# Nanobody substitutions against a transport-associated OB type 2 domain protein

The target was a transport-associated OB type 2 domain-containing protein from unclassified sequences, and the chain used here may be just one domain of it. The site combined strand residues (including M1, F2, D32, L34 and A102 to P104) with loop residues (including R22 to D25, R36 and A101) and the helical P37.

Target sequence: MFLPGERRGDELRTLLGAGTARAGDSGDGPVDVLLRPDDVTLAADGDTNAAVEWSRYEGGTRLYAARLDDGPLLKVRTNHETHLAPGERVSARITAGHPLAAFPRESA

The binder was a 125-residue nanobody, numbered sequentially along its chain rather than by an antibody scheme.

Starting nanobody: QVQLVESGGGSVQAGGSLRLSCAASGKTSGIYAYGWFRQAPGKEREGVAALYTGDGETYYADSVKGRFTVSLDNAKNTVYLQMNSLKPEDTALYYCAALATERNSLGRLVTRAYWGQGTQVTVSA

This is the structural model for those sequences.
């Protein structure tokens, strides 16, 4: 999915918290961050920012759809051990251990 | 260092199909991701589809999933966007983008973004 964000140095600031960008010389500014369902974590505790709308079992993983309070519907892939109900409040955070692709929104 | 040229835009009736092409040239060996973006009049540019070159994984905006397919021909350094079941809401200027790892003038590895000039897609009701 594409998530709006802001690049500041090697940091990507988003509604899901901070991610890491690959080092770049395109400069700071607005970006579209490419998020994989595996790049985000849902937890039933902490400072909640989303609600679960639905989930579906997919063979060993579970795919969640979570509505951000101030943003889009997220697709988040979890292991089968995570069980969150529709309507449940969750915290959605970027937890990727790798740099994320970020496409600048403006020409330099 | 990288040039992107889009082609394949045009006018089509709703329900029709178009295939966009984006030919990459120059120092293309460092490209690790391609993206298709679109901008309709009076709207912000939005992401449509993306592809990672390493593992070939593809990603789509929800509004196009199941209708659009992004693919890469590595031998030609050309990324495609197959657009099926087109709707008037798909009318936009479509841009190809690439992210590449390159060495800057200090010899450090950095990521640069490259953009094409865009190709117009118009879908009539």
């Amino acid at each position: 999915m594409f998530l709006p964000g802001e690049r500041r140095g090697d940091e990507l600031r988003t509604l899901l918290g901070a991610g890491t960008a690959r080092a770049g010389d395109s400069g700071d500014g607005p970006v579209d961050v490419l998020l994989r369902p595996d790049d985000v974590t849902l937890a039933a505790d902490g400072d909640t920012n989303a609600a679960v709308e639905w989930s579906r079992y997919e063979g060993g993983t579970r795919l969640y759809a979570a509505r951000l309070d101030d943003g889009p519907l997220l697709k988040v892939r979890t292991n089968h051990e995570t069980h969150l109900a529709p309507g449940e409040r969750v915290s959605a955070r970027i937890t990727a251990g790798h740099p994320l692709a970020a496409f600048p929104r403006e020409s330099a | 260092q990288v040039q992107l040229v889009e082609s394949g835009g045009g006018s089509v009736q709703a329900g029709g199909s178009l295939r966009l092409s984006c030919a990459a040239s120059g120092k293309t060996s460092g490209i690790y991701a391609y993206g298709w973006f679109r901008q309709a009049p009076g709207k912000e540019r939005e992401g449509v589809a993306a592809l990672y070159t390493g593992d070939g994984e593809t990603y789509y905006a929800d509004s196009v999933k199941g209708r659009f397919t992004v693919s890469l021909d590595n031998a030609k350094n050309t990324v495609y966007l197959q657009m099926n079941s087109l709707k008037p809401e798909d009318t936009a200027l479509y841009y190809c983008a690439a992210l590449a790892t390159e060495r800057n003038s200090l010899g450090r590895l950095v990521t640069r973004a490259y953009w094409g000039q865009g190709t117009q897609v118009t879908v009539s009701a």

All structures and binding effects below were predicted by computer, not measured in a laboratory. In each round, a script made substitutions in the best design so far, called the parent. Substitutions always refer to the nanobody.

## Round 1: G35→F + A97→L + V110→M

In CDR1, G35 only grazed target F103, while A97 in CDR3 packed against that same ring. V110, further along CDR3, rested on target G24 and D25.

The variant came out far behind in the prediction, with no reliable binding arrangement. Two small residues beside target F103 had grown at once, so crowding was plausible, though no single substitution could be blamed.

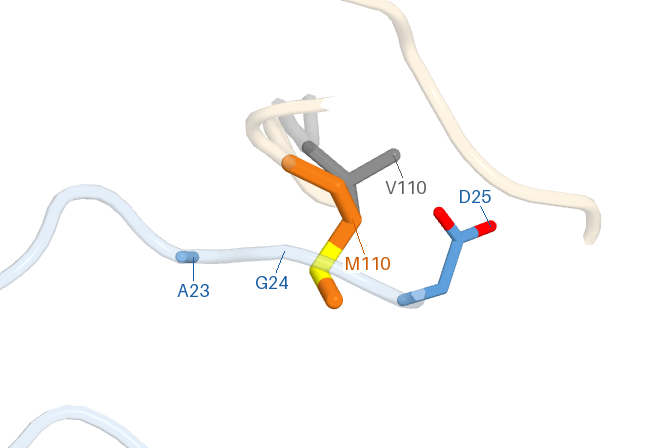
V110→M overlaid on the parent's pose near target A23, G24 and D25, with the old side chain gray, the new one orange and target residues blue. Here and below, any dashes link polar atoms that lie close in one sampled model; the text goes by what most predictions agree on, which may be fewer bonds.

## Round 2: L99→G

The CDR3 residue L99 lay across three consecutive target residues, A101, A102 and F103.

Removing its side chain was predicted to be strongly deleterious, and the model could no longer place the nanobody with confidence. Glycine offers almost no nonpolar surface and makes a loop more flexible, so the leucine had probably served as a hydrophobic anchor.

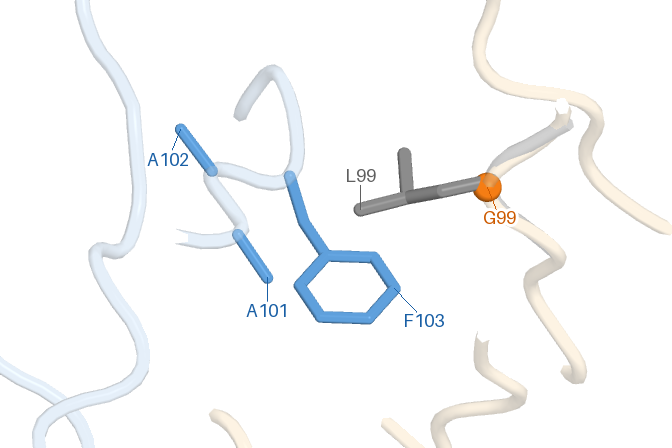
L99→G overlaid on the parent's pose beside target A101, A102 and F103.

## Round 3: G35→R + Y59→R + L99→F

G35 sat at the edge of target F103, and L99 covered target A101 to F103. Y59 in CDR2 packed against target L34 and R36 and hydrogen-bonded to the latter.

This combination fell far behind in the prediction and gave no trustworthy complex. Each change carried a risk: a long, charged side chain in place of glycine, a positive charge near target R36, and a rigid ring in place of leucine. Their effects could not be separated.

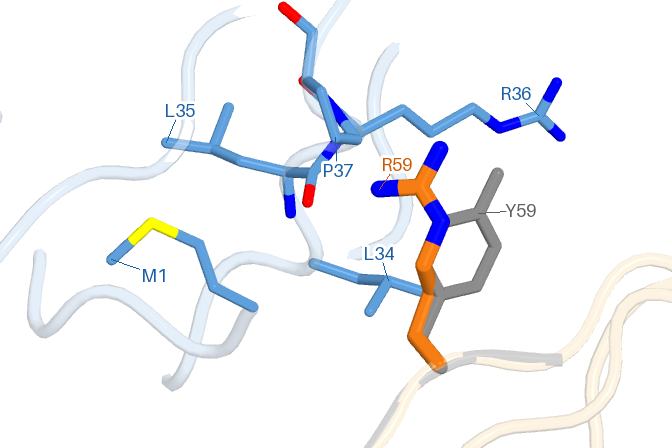
Y59→R overlaid on the parent's pose, with target M1, L34, L35, R36 and P37.

## Round 4: Y32→I + A97→S

Y32 in CDR1 leaned on target R22, and A97 touched target F103.

The pair was predicted to be deleterious. Both new residues kept the same partners, so the contacts alone did not explain the loss. Isoleucine may have matched arginine less well than a flat ring did, or serine may have been too polar beside phenylalanine.

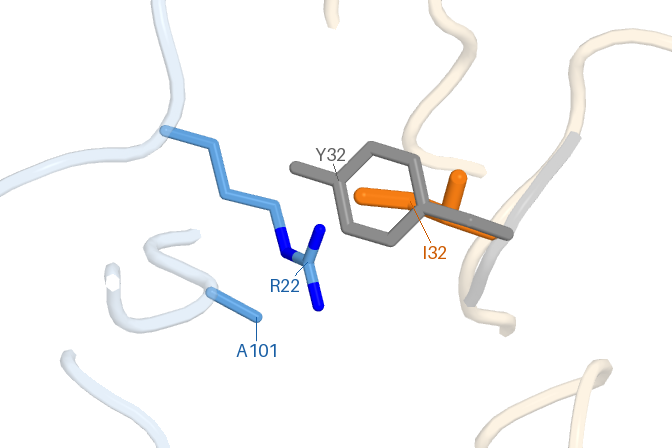
Y32→I beside target R22 and A101.

## Round 5: L99→I + V110→A + R112→E

All three positions were in CDR3. L99 contacted target A101 to F103, V110 contacted target G24 and D25, and R112 formed a salt bridge with that aspartate.

The prediction put the variant far behind, without a dependable pose. Isoleucine branches closer to the backbone than leucine and may have fitted poorly. Alanine also offered less packing surface, and glutamate could have repelled target D25.

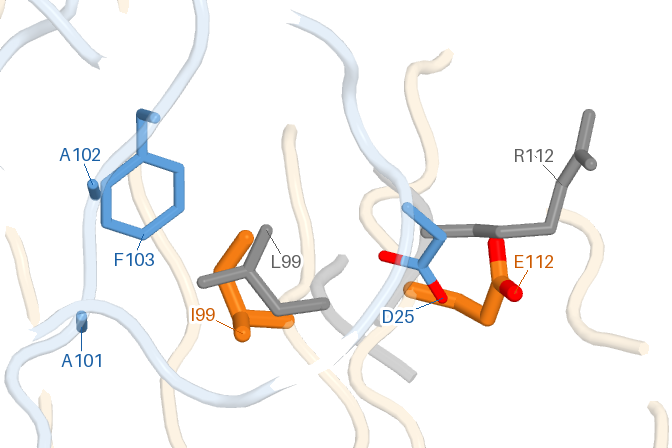
L99→I and R112→E with target D25, A101, A102 and F103.

## Round 6: A113→P

Near the end of CDR3, A113 packed against target P104.

Proline was predicted to be neutral, so the parent stayed. The new residue still touched target P104 and also reached target S26. The loop evidently had room for the ring, but the extra contact brought no clear advantage.

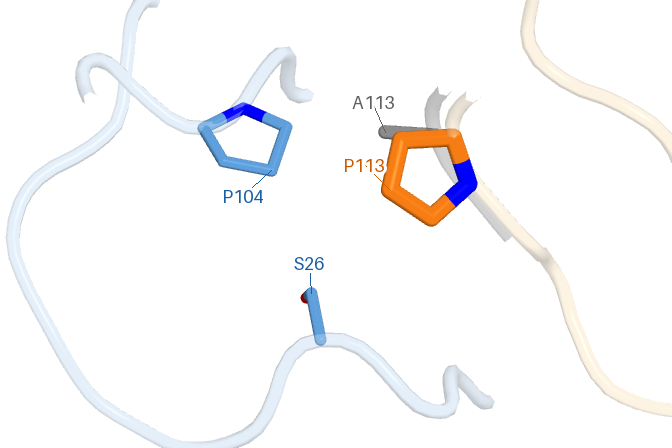
A113→P next to target S26 and P104.

## Round 7: G35→K + L99→F

G35 and L99 both bordered target F103, the glycine only faintly, and the leucine also covered target A101 and A102.

Together the substitutions were predicted to be highly deleterious, leaving the binding mode unresolved. As in round 3, a long cation at 35 accompanied a ring at 99. Either could have overfilled this largely nonpolar region.

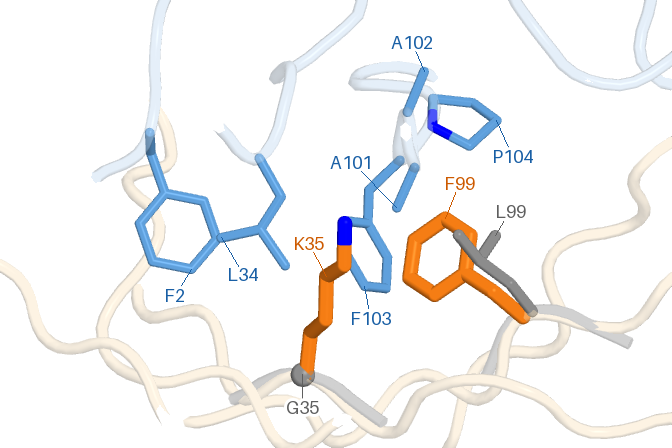
L99→F and G35→K overlaid on the parent's pose among target F2, L34 and A101 to P104.

## Round 8: Y32→L + L99→E

Y32 packed against target R22, and L99 against the target's A101 to F103 stretch.

The design landed far behind in the prediction, and no convincing pose emerged. A carboxylate against two alanines and a phenylalanine would give up water without gaining a charged partner. That seemed the likelier problem, although losing the ring at 32 may have contributed.

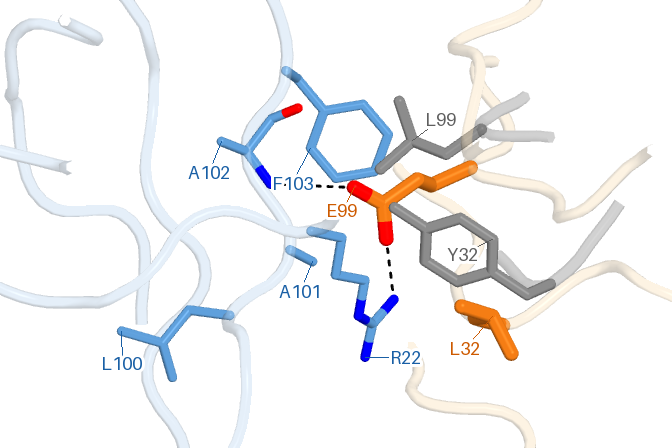
L99→E and Y32→L with target R22 and L100 to F103.

## Round 9: E57→W

E57 in CDR2 formed a salt bridge with target R36, as did its neighbor D55.

Tryptophan came out ahead in the prediction, and this variant became the parent. W57 packed against target L34, R36 and P37. Nearby, the nanobody's Y59 shifted its packing from target R36 to M1 and F2, and framework R45 gained a salt bridge with target D32.

A broad ring that could cover both nonpolar residues and the arginine was apparently worth more than a second salt bridge to the same partner. Since it was made alone, this substitution could be credited with the gain.

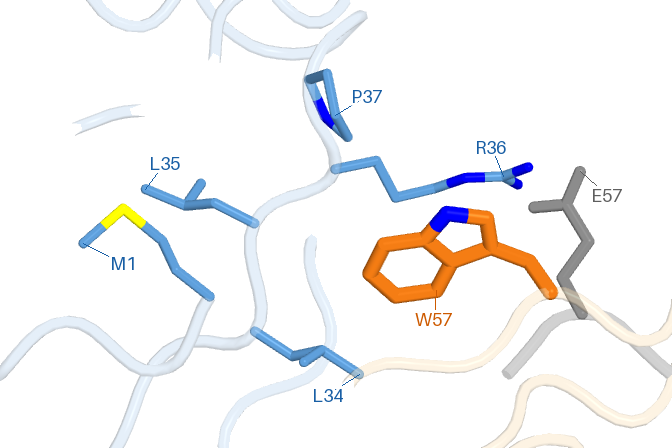
E57→W beside target M1, L34, L35, R36 and P37.

## Round 10: W57→E + L109→P + R112→E

W57 covered target L34, R36 and P37. In CDR3, L109 brushed target A23 and R112 paired with target D25.

This set was predicted to be deleterious, and W57 was retained. E57 regained its salt bridge, but the new contacts of the nanobody's R45 and Y59 disappeared. P109 only skimmed target G24, and E112 had no stable partner. Undoing round 9 could have accounted for the loss, perhaps compounded by an acid near target D25.

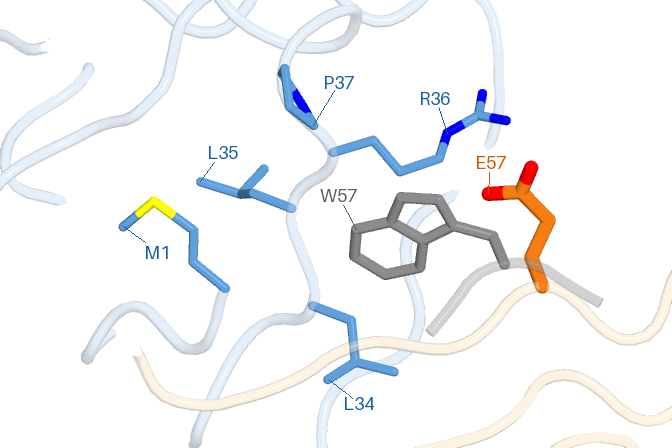
W57→E with target M1, L34, L35, R36 and P37.

## Round 11: G35→K + Y52→Q + Y59→F

G35 lay just within reach of target F103. In CDR2, Y52 packed against target L34, R36 and A101, and Y59 against target M1, F2 and L34.

The result trailed far behind in the prediction, with no credible placement. Every variant with a large residue at 35 had now done this, which suggested limited space, although none had tested it alone. Glutamine at 52 also removed a well-connected aromatic ring.

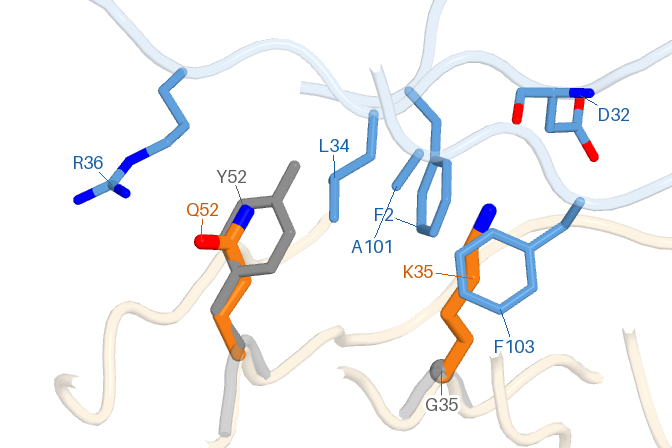
Y52→Q and G35→K overlaid on the parent's pose near target F2, D32, L34, R36, A101 and F103.

## Round 12: Y59→I + V110→T + R112→N

Y59 contacted target M1, F2 and L34. In this parent V110 made only glancing contact with target A23 and G24, while R112 still bridged to target D25.

The three together came out about level in the prediction and were not adopted. I59 kept all of the tyrosine's packing partners, and T110 packed against target D25. N112 had no lasting contact, and the nanobody's R45 lost its links to target D32, P104 and R105. Both salt bridges therefore looked dispensable in this setting, unless the other changes had compensated.

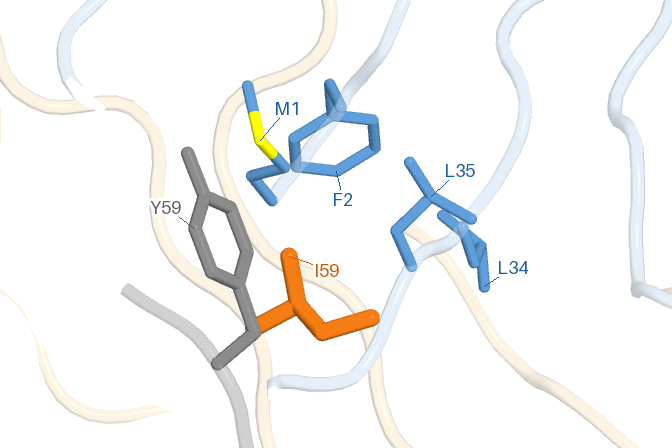
Y59→I beside target M1, F2, L34 and L35.

## Round 13: G35→A + T101→D + L109→P

All three original residues made only marginal contact: G35 with target F103, the nanobody's T101 with target R22, and L109 with target A23.

The combination was predicted to be beneficial and became the new parent. A35 packed against target F103, and D101 formed a salt bridge with target R22. P109 remained at the fringe of target A23.

A single methyl group probably filled a gap too small for the larger residues tried at 35, while aspartate supplied a complementary charge. Neither was tested alone, and an effect of proline on loop shape could not be excluded.

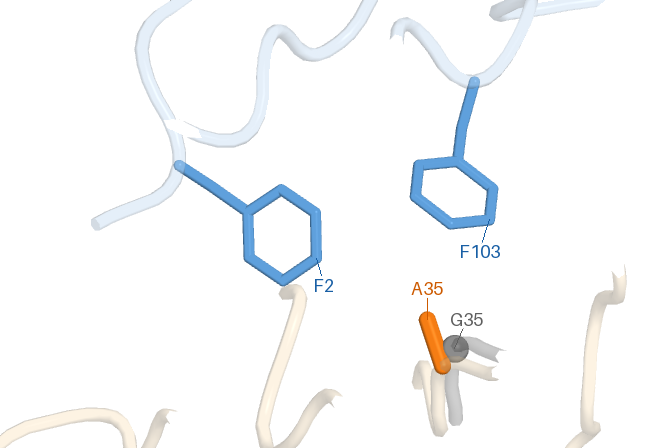
G35→A next to target F2 and F103.

## Round 14: Y32→F + A33→V

In this parent, Y32 both packed against and hydrogen-bonded to target R22. Its CDR1 neighbor A33 scarcely reached target F103.

The pair moved ahead in the prediction, and both substitutions were carried forward. F32 kept the packing without the hydrogen bond, while the nanobody's T111 gained a hydrogen bond to target R22. V33 packed against target F103. Elsewhere, the nanobody's Y52 lost contact with target A101, and its D62 lost a salt bridge to target K75.

Closer nonpolar packing around target F103 may have outweighed those losses, though the two substitutions shared the credit.

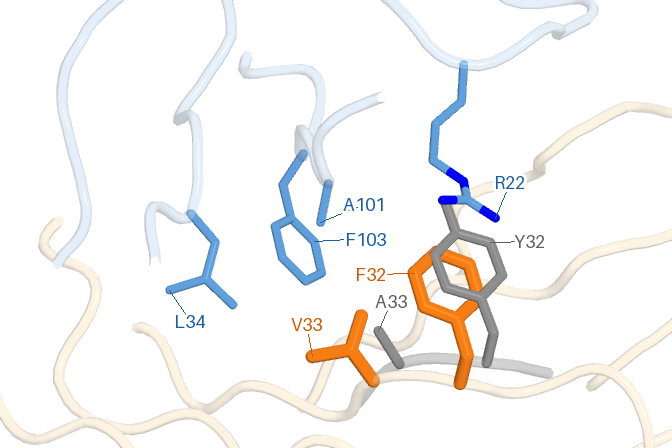
Y32→F and A33→V with target R22, L34, A101 and F103.

## Round 15: L99→F

L99 still spanned target A101, A102 and F103, with V33 and A35 now also packed against that phenylalanine.

On its own, this substitution was predicted to be strongly deleterious. F99 kept all three partners and added target R22, but the nanobody's V110 lost its packing with target G24, and A113 lost its packing with target P104. The larger ring may have pushed the rest of CDR3 out of position. Together with round 2, this suggested that position 99 needed a particular size and shape.

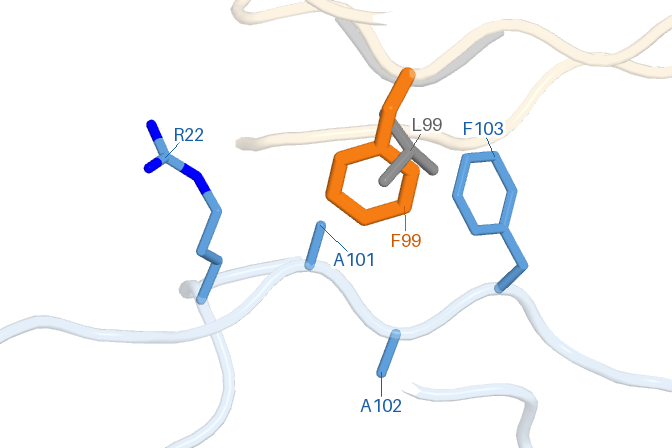
L99→F beside target R22, A101, A102 and F103.

## Round 16: F32→Y + A35→G + W57→E

F32 rested on target R22, A35 on target F103, and W57 on target L34, R36 and P37.

Restoring the three starting residues left the variant behind in the prediction, so the parent stood. Y32 recovered its hydrogen bond, but G35 hardly touched target F103, and E57 only grazed target R36. The nanobody's Y59 swung back toward that arginine and away from target M1 and F2. The recovered hydrogen bonds apparently did not make up for the lost packing.

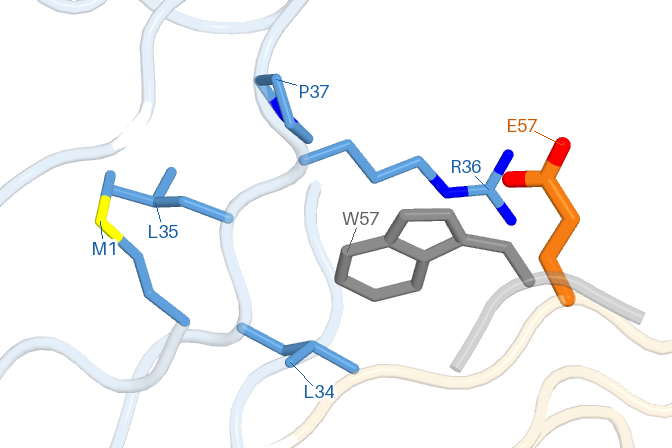
W57→E among target M1, L34, L35, R36 and P37.

## The best design

The best design was the one from round 14, carrying Y32→F + A33→V + G35→A + E57→W + T101→D + L109→P. It came out far ahead of the start in the prediction, with a confidently modelled interface.

Final nanobody: QVQLVESGGGSVQAGGSLRLSCAASGKTSGIFVYAWFRQAPGKEREGVAALYTGDGWTYYADSVKGRFTVSLDNAKNTVYLQMNSLKPEDTALYYCAALADERNSLGRPVTRAYWGQGTQVTVSA

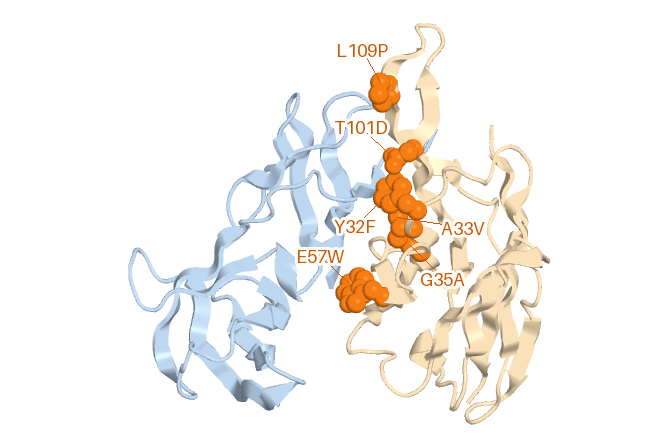
The whole final complex, with the target pale blue, the nanobody pale orange and side chains that differ from the start as orange spheres.

## What the target wants from a binder

The predictions favored a snug, nonpolar surround for target F103, provided by nanobody V33, A35, F37, A97, L99 and W115. Leucine at 99 had the clearest support, since both glycine and phenylalanine were predicted to be strongly deleterious alone. Small side chains appeared to suit 35 and 97.

Around target L34 and R36, the predictions favored tryptophan over glutamate at nanobody position 57, alongside Y52 and the salt bridge from D55. Position 59 covered target M1, F2 and L34 with either tyrosine or isoleucine. At target R22, the favored design offered an aromatic ring at 32, an aspartate at 101 and a hydrogen bond from T111. Nanobody positions 109, 110, 112 and 113 seemed more tolerant.

The predictions argued against replacing L99 and, on evidence from combined substitutions only, against bulky or charged residues at 35 and an acid facing target D25. They generally favored filling small gaps while preserving existing packing, even at the cost of a salt bridge or hydrogen bond.